# A nanobody interface on a secreted Puccinia striiformis protein

A phenylalanine on a strand, with helical residues on either side, marked the binding site on the target, a secreted protein from the rust fungus Puccinia striiformis. All structures and binding effects described here were computed, and none was measured.

Target sequence: MNFSSFSMMLILGLIHCGATYARFPCNNPAYPGPHQATCSRPMKPSDFDPDFPPKKRERWMKSMSIVAPAKPSGGHLTCEHVSIDGHPSEKDKCCKFPKPLEAGNHDNYFNSILATLCYNA

Starting nanobody: QVQLQESGGGLEQPGGSLRLSCATSGVDFVIFEIGWYRQAPGKQRELVATFIDGDIIDYADFVEGRFTISRDNAKNTVYLQMNGLRPEDTAVYYCHAQSYDLETGLYLRYWGQGTQVTVSS

A model of the two together, with the target as the first chain:
Amino acid sequence: MNFSSFSMMLILGLIHCGATYARFPCNNPAYPGPHQATCSRPMKPSDFDPDFPPKKRERWMKSMSIVAPAKPSGGHLTCEHVSIDGHPSEKDKCCKFPKPLEAGNHDNYFNSILATLCYNA
Amino acid sequence: QVQLQESGGGLEQPGGSLRLSCATSGVDFVIFEIGWYRQAPGKQRELVATFIDGDIIDYADFVEGRFTISRDNAKNTVYLQMNGLRPEDTAVYYCHAQSYDLETGLYLRYWGQGTQVTVSS
Repeated sequence: MNFSSFSMMLILGLIHCGATYARFPCNNPAYPGPHQATCSRPMKPSDFDPDFPPKKRERWMKSMSIVAPAKPSGGHLTCEHVSIDGHPSEKDKCCKFPKPLEAGNHDNYFNSILATLCYNA
Repeated sequence: QVQLQESGGGLEQPGGSLRLSCATSGVDFVIFEIGWYRQAPGKQRELVATFIDGDIIDYADFVEGRFTISRDNAKNTVYLQMNGLRPEDTAVYYCHAQSYDLETGLYLRYWGQGTQVTVSS
């Protein structure tokens, strides 16, 4: 489990450090219902098993992203400093997955699927 | 659920042309791969051409520039333009789709019923 109780406890401390942190809101009224705060980045060569066919890897890498839940920080959810399987997050999304992503896990999706499930935060 | 309907097969002379069509229908899914496979008598089904994630195209090596996959999103239809037909292109051609079900999160494969292409020797 990559999402720990220690991470939840840090939220309480950061609010009193004098920093202002933007909320990561998934509350856009054009997209009703609850959305999960989600971090994403494109797939990288390191995300594929070494024996994955190289030409297929090149095509799929361009077609896919890897996602993980946003982490708690300072009373808010954030993708700042979120690493997804060894690489930094690049985009903040609000996603309506059929099954919410579990804390500490990551999944990959074709970009066409994410475009349907998600909006940019 | 995804439904696939092929048409456009028939009998042709070597060097001739045919255009195959595959109409898709259904709700609550994302088709992230759609294209064509073929199966000659006594052989295994093999890829001909497919769209991956909308815009990326994969052609089998034997196509050698003779076939072109295309689509009309307004009609939910994928086409295979087959030029320079050879007797070895004789096979049943199947439309194939891979989908992501937006309600369940399941990945599913669908095959059409097939359309016969015959190229006389």

Numbering is sequential along each chain and follows no antibody scheme. In the starting model, that phenylalanine, target F110, met binder F32 and D53. The nanobody's CDR2 faced the target helix bearing R59, while CDR1 and CDR3 covered the helix bearing I113. Each variant was made from the running best, initially the starting nanobody, and compared with it.

## CDR2 and the CDR3 loop

The I52R, D53N, Y107F variant was predicted to perform far worse than the running best. It gave no reliable pose. Binder D53 had hydrogen-bonded to target S112, I52 had grazed R59, and Y107 had rested on I113. Adding an arginine and removing an acid near target R59 may have been electrostatically unfavorable.

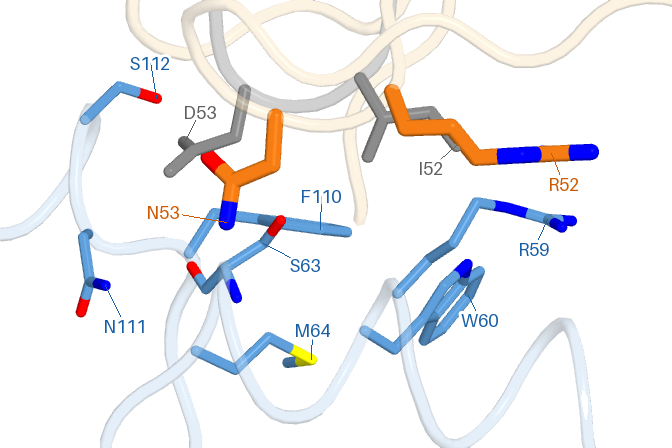
Binder D53N and I52R, overlaid on the earlier pose near target R59, F110 and S112, with old side chains gray, new ones orange and target residues blue. In every panel, a dashed line is a polar contact in that particular model; the discussion ignores those that don't recur across predictions.

For the binder carrying L102W and T104D, predicted association was strongly disfavored. Binder L102 had lain against target T116 and L117, and T104 had brushed P98 and K99. Tryptophan may have been too bulky for the leucine's place, but no dependable pose was available to show this.

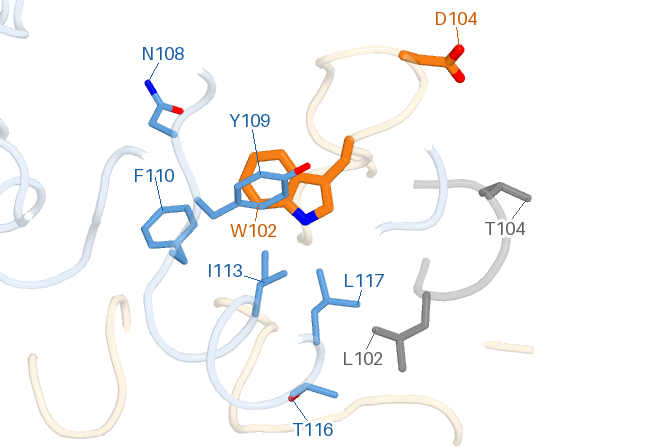
Binder L102W and T104D, overlaid on the earlier pose near target I113, T116 and L117.

When T104G, G105L and Y107T were introduced, the running best remained the better predicted binder by far. The variant could not be placed with confidence. It gave up the binder ring that covered target I113 and moved a glycine near target P98, which could have altered the shape of CDR3.

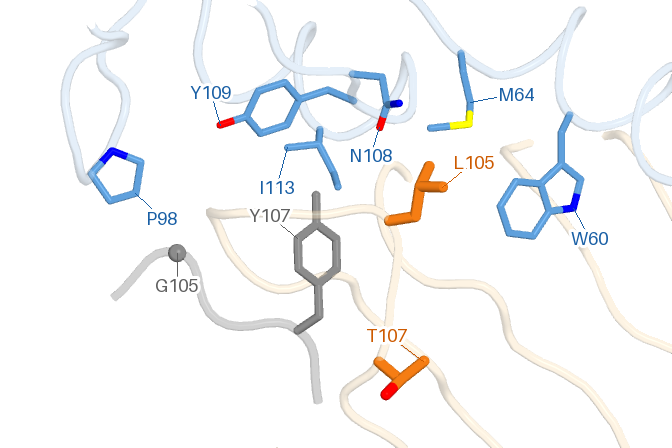
Binder Y107T and G105L, overlaid on the earlier pose near target P98, Y109 and I113.

The predicted effect of D101P and L102E on target engagement was a large reduction. No convincing complex formed. Glutamate put a charge where binder L102 had met target T116 and L117, while proline restricted the backbone at a position that had only skimmed target P98.

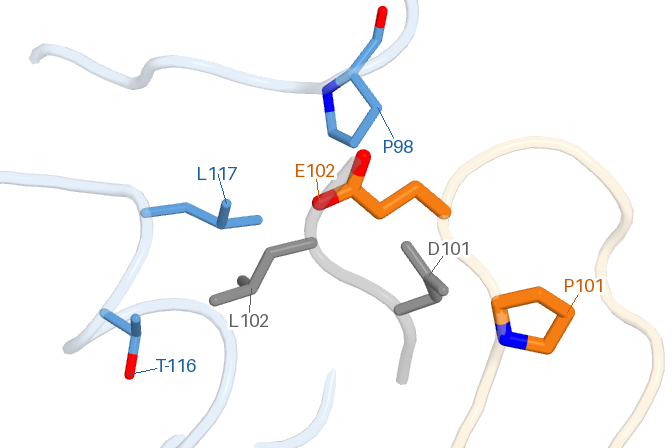
Binder L102E and D101P, overlaid on the earlier pose near target P98, T116 and L117.

## Binder Y100 and the acid opposite target R59

With D58E, Y100F and E103W, predicted affinity stayed about where it was, and the running best was retained. Binder E58 kept the salt bridge to target R59, and F100 lay against target P98, Y109, I113 and L117 as the tyrosine had, suggesting that the hydroxyl was dispensable. Binder W103 remained peripheral, and D53 gained a hydrogen bond to the target N111 backbone.

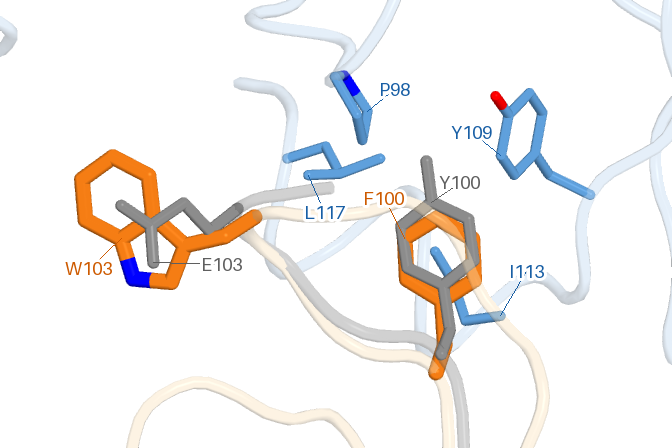
Binder Y100F and E103W near target P98, Y109, I113 and L117.

The I52L, Y100L, E103Y variant was predicted to perform far worse than the running best. Its pose was unresolved. Binder positions 52 and 103 had touched the target only lightly, so losing the well-packed ring at 100 was a plausible cause. Leucine is hydrophobic but lacks a broad, flat face.

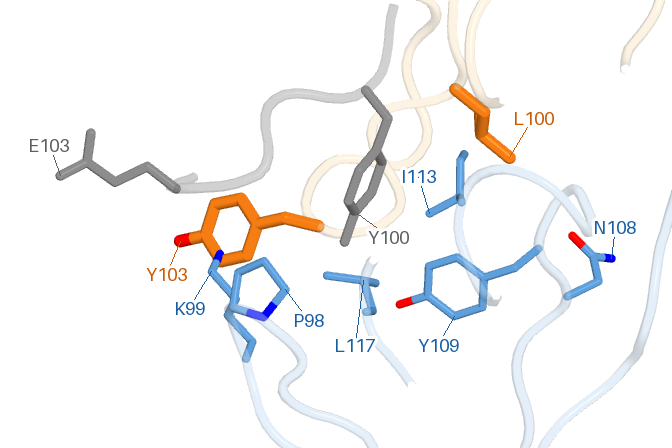
Binder Y100L and E103Y, overlaid on the earlier pose near target P98, Y109 and L117.

With D58Q and Y100V, modelled association was heavily disfavored. No trustworthy pose emerged. Neutral glutamine could not form a salt bridge with target R59, and valine was probably too short to span target P98 and L117.

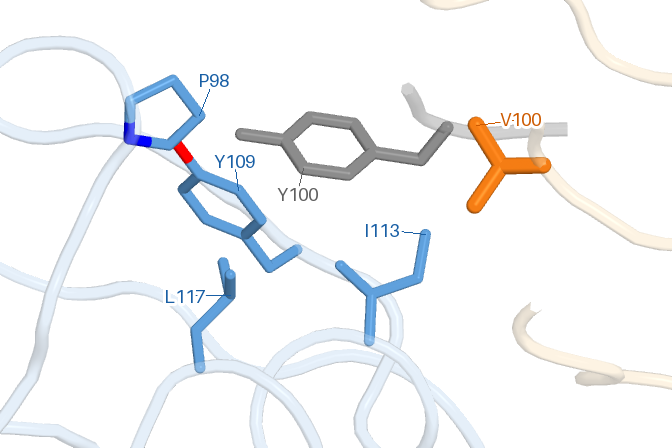
Binder Y100V near target P98, Y109, I113 and L117.

After D58N, Y100N and E103D, the running best was still much the stronger predicted binder. The model found no settled placement. This variant also removed both the charge facing target R59 and the ring at binder position 100, here offering a small amide to a largely nonpolar patch.

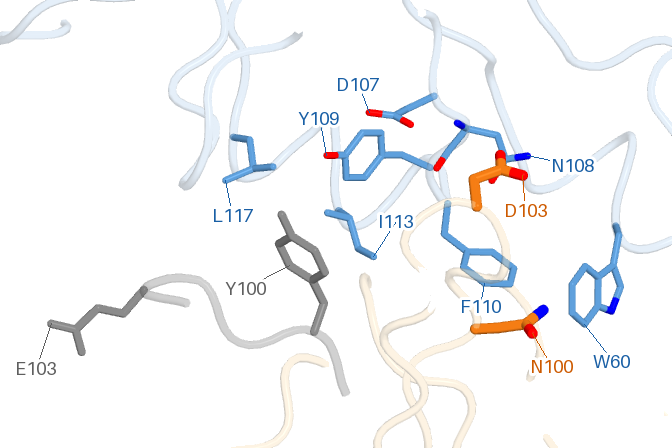
Binder Y100N and E103D, overlaid on the earlier pose near target Y109, I113 and L117.

## Around target F110 and the edge of CDR3

The computed effect of I52L and R109D on target engagement was an improvement, and this variant became the running best. Where binder I52 had only grazed target R59, W60, S63 and F110, leucine packed against them, perhaps because it branches farther from the backbone. Binder position 109 made no lasting contact before or after, and binder E33 gained a salt bridge to target R59. The mutations were not separated, although this result suggested that I52L alone had not caused the earlier loss of pose.

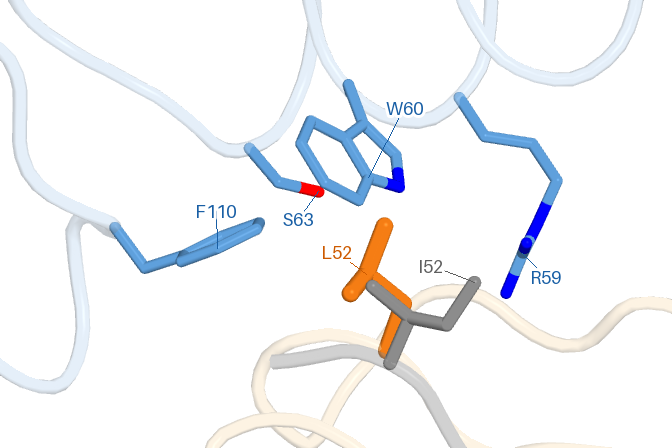
Binder I52L near target R59, W60, S63 and F110.

With D28N, F32Y and L106D, predicted affinity rose, and these mutations were also carried forward. Binder position 106, previously without a steady partner, now formed a salt bridge with target K99, a plausible source of the gain. Binder Y32 stayed on target F110 but no longer packed against I113, and position 28 still had no steady contact. The bridge from binder E33 to target R59 was lost.

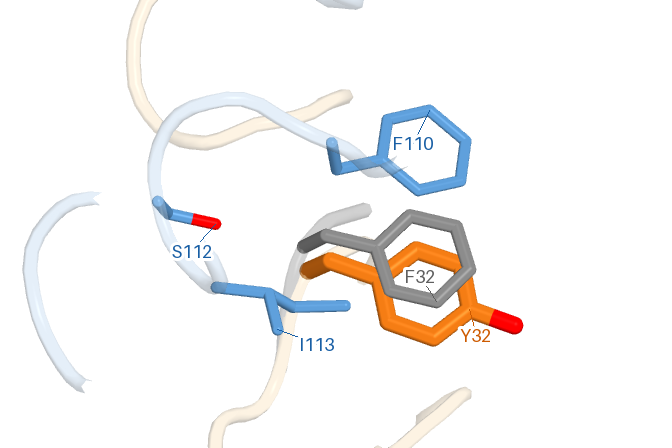
Binder F32Y near target F110, S112 and I113.

The Y32I, D53T, Y100R variant was predicted to perform far worse than the new running best. It had no credible pose. It removed the binder ring on target F110, replaced the aspartate that hydrogen-bonded to target S112, and brought a positive charge toward target I113 and L117. Any of these could have been responsible.

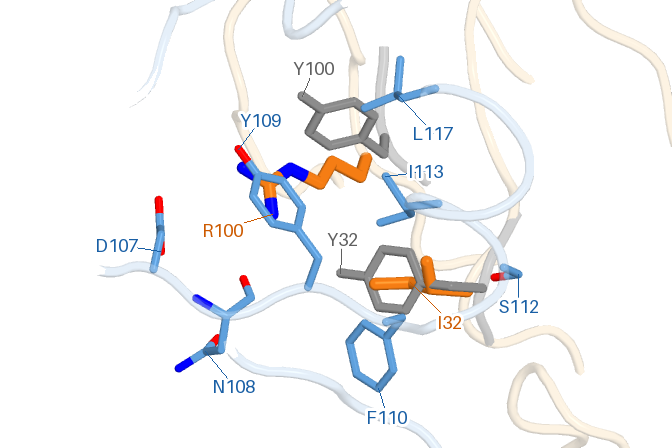
Binder Y100R and Y32I, overlaid on the earlier pose near target Y109, F110 and I113.

For the binder carrying Y32V, L102F and G105W, computed association was strongly disfavored. Binder V32 reached target F110 and I113, F102 kept T116 and L117, and W105 and Y107 gained packing. However, binder Y100 came away from target P98 and Y109, and D53 lost its packing on target S112. The tryptophan, now against target P98 and L117, may have crowded Y100.

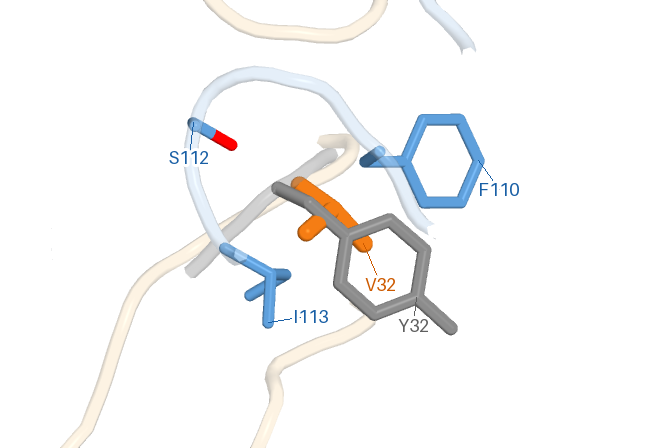
Binder Y32V near target F110, S112 and I113.

When D58T, D106E and Y107R were combined, the running best remained the better predicted binder. Binder T58 still packed against target R59, but a hydrogen bond replaced the salt bridge. Binder E106 lost target K99 despite keeping its charge, suggesting that geometry mattered. Binder R107 exchanged packing on target I113 for a hydrogen bond to the N108 backbone.

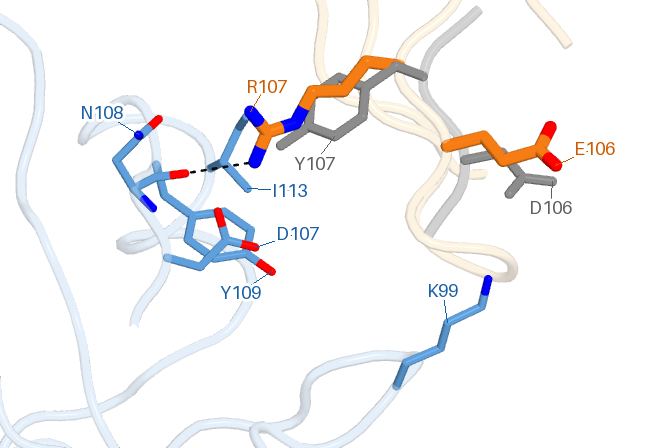
Binder Y107R and D106E near target K99, N108 and I113.

Y32F and D101Y sharply reduced predicted target engagement. The pose shifted: binder F32 met target W60 as well as F110, V30 left target S112 and T116, and L52 left target S63. Binder Y101 made no steady contact. Phenylalanine at 32 had been compatible with the starting pose, which cast suspicion on D101Y, although its contacts offered no explanation.

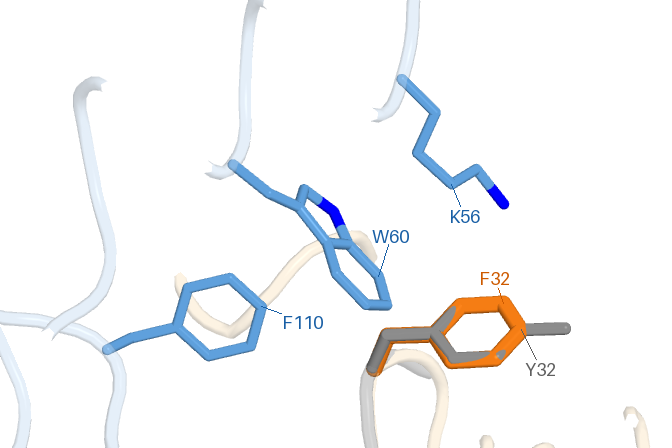
Binder Y32F near target K56, W60 and F110, with the old binder overlaid on the new pose.

With Y32W, L102P and D106S, predicted affinity fell steeply. No pose could be assigned reliably. Serine removed the charge paired with target K99, proline replaced the leucine on target T116 and L117, and tryptophan enlarged the ring facing target F110.

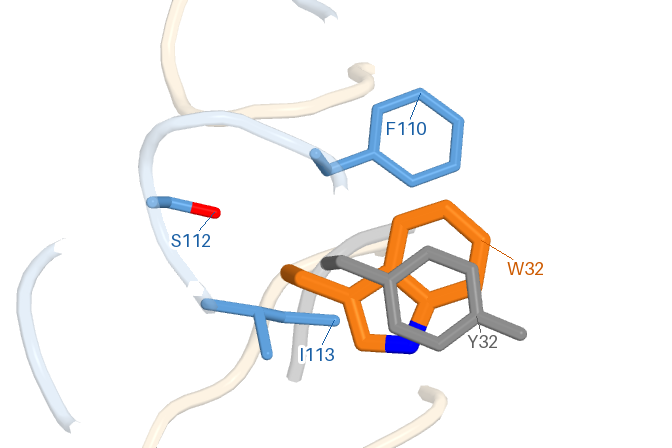
Binder Y32W near target F110, S112 and I113.

## The interface as a whole

The best design carried D28N, F32Y, I52L, L106D and R109D. It was predicted to bind far better than the starting nanobody, with a confidently modelled interface.

Final nanobody: QVQLQESGGGLEQPGGSLRLSCATSGVNFVIYEIGWYRQAPGKQRELVATFLDGDIIDYADFVEGRFTISRDNAKNTVYLQMNGLRPEDTAVYYCHAQSYDLETGDYLDYWGQGTQVTVSS

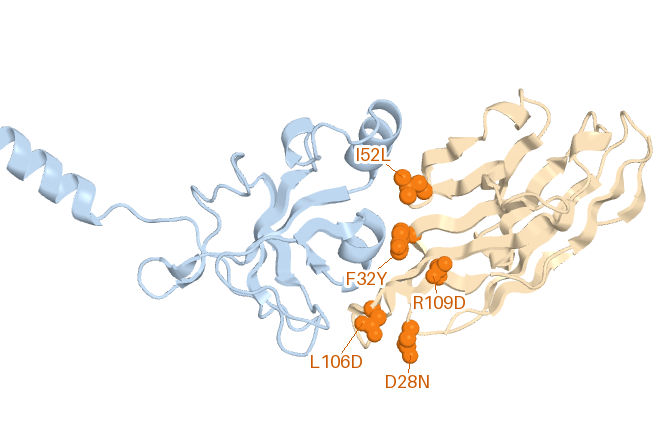
The final complex, with the target pale blue, the binder pale orange and side chains that differ from the start shown as orange spheres.

Because every variant combined mutations, preferences at single positions remained inferences. The predictions favored nonpolar coverage of target F110, I113 and L117: an aromatic ring at binder position 100, tyrosine at 32 and 107, and leucine at 52 and 102, with V30 retained against the helix. Around this core they favored binder D53 hydrogen-bonded to target S112, aspartate or glutamate at 58 for target R59, and aspartate at 106 for target K99. They disfavored variants that lost the ring at 100 or 107, neutralized 53 or 58, replaced L102, or put prolines or bulky residues at 101 or 105.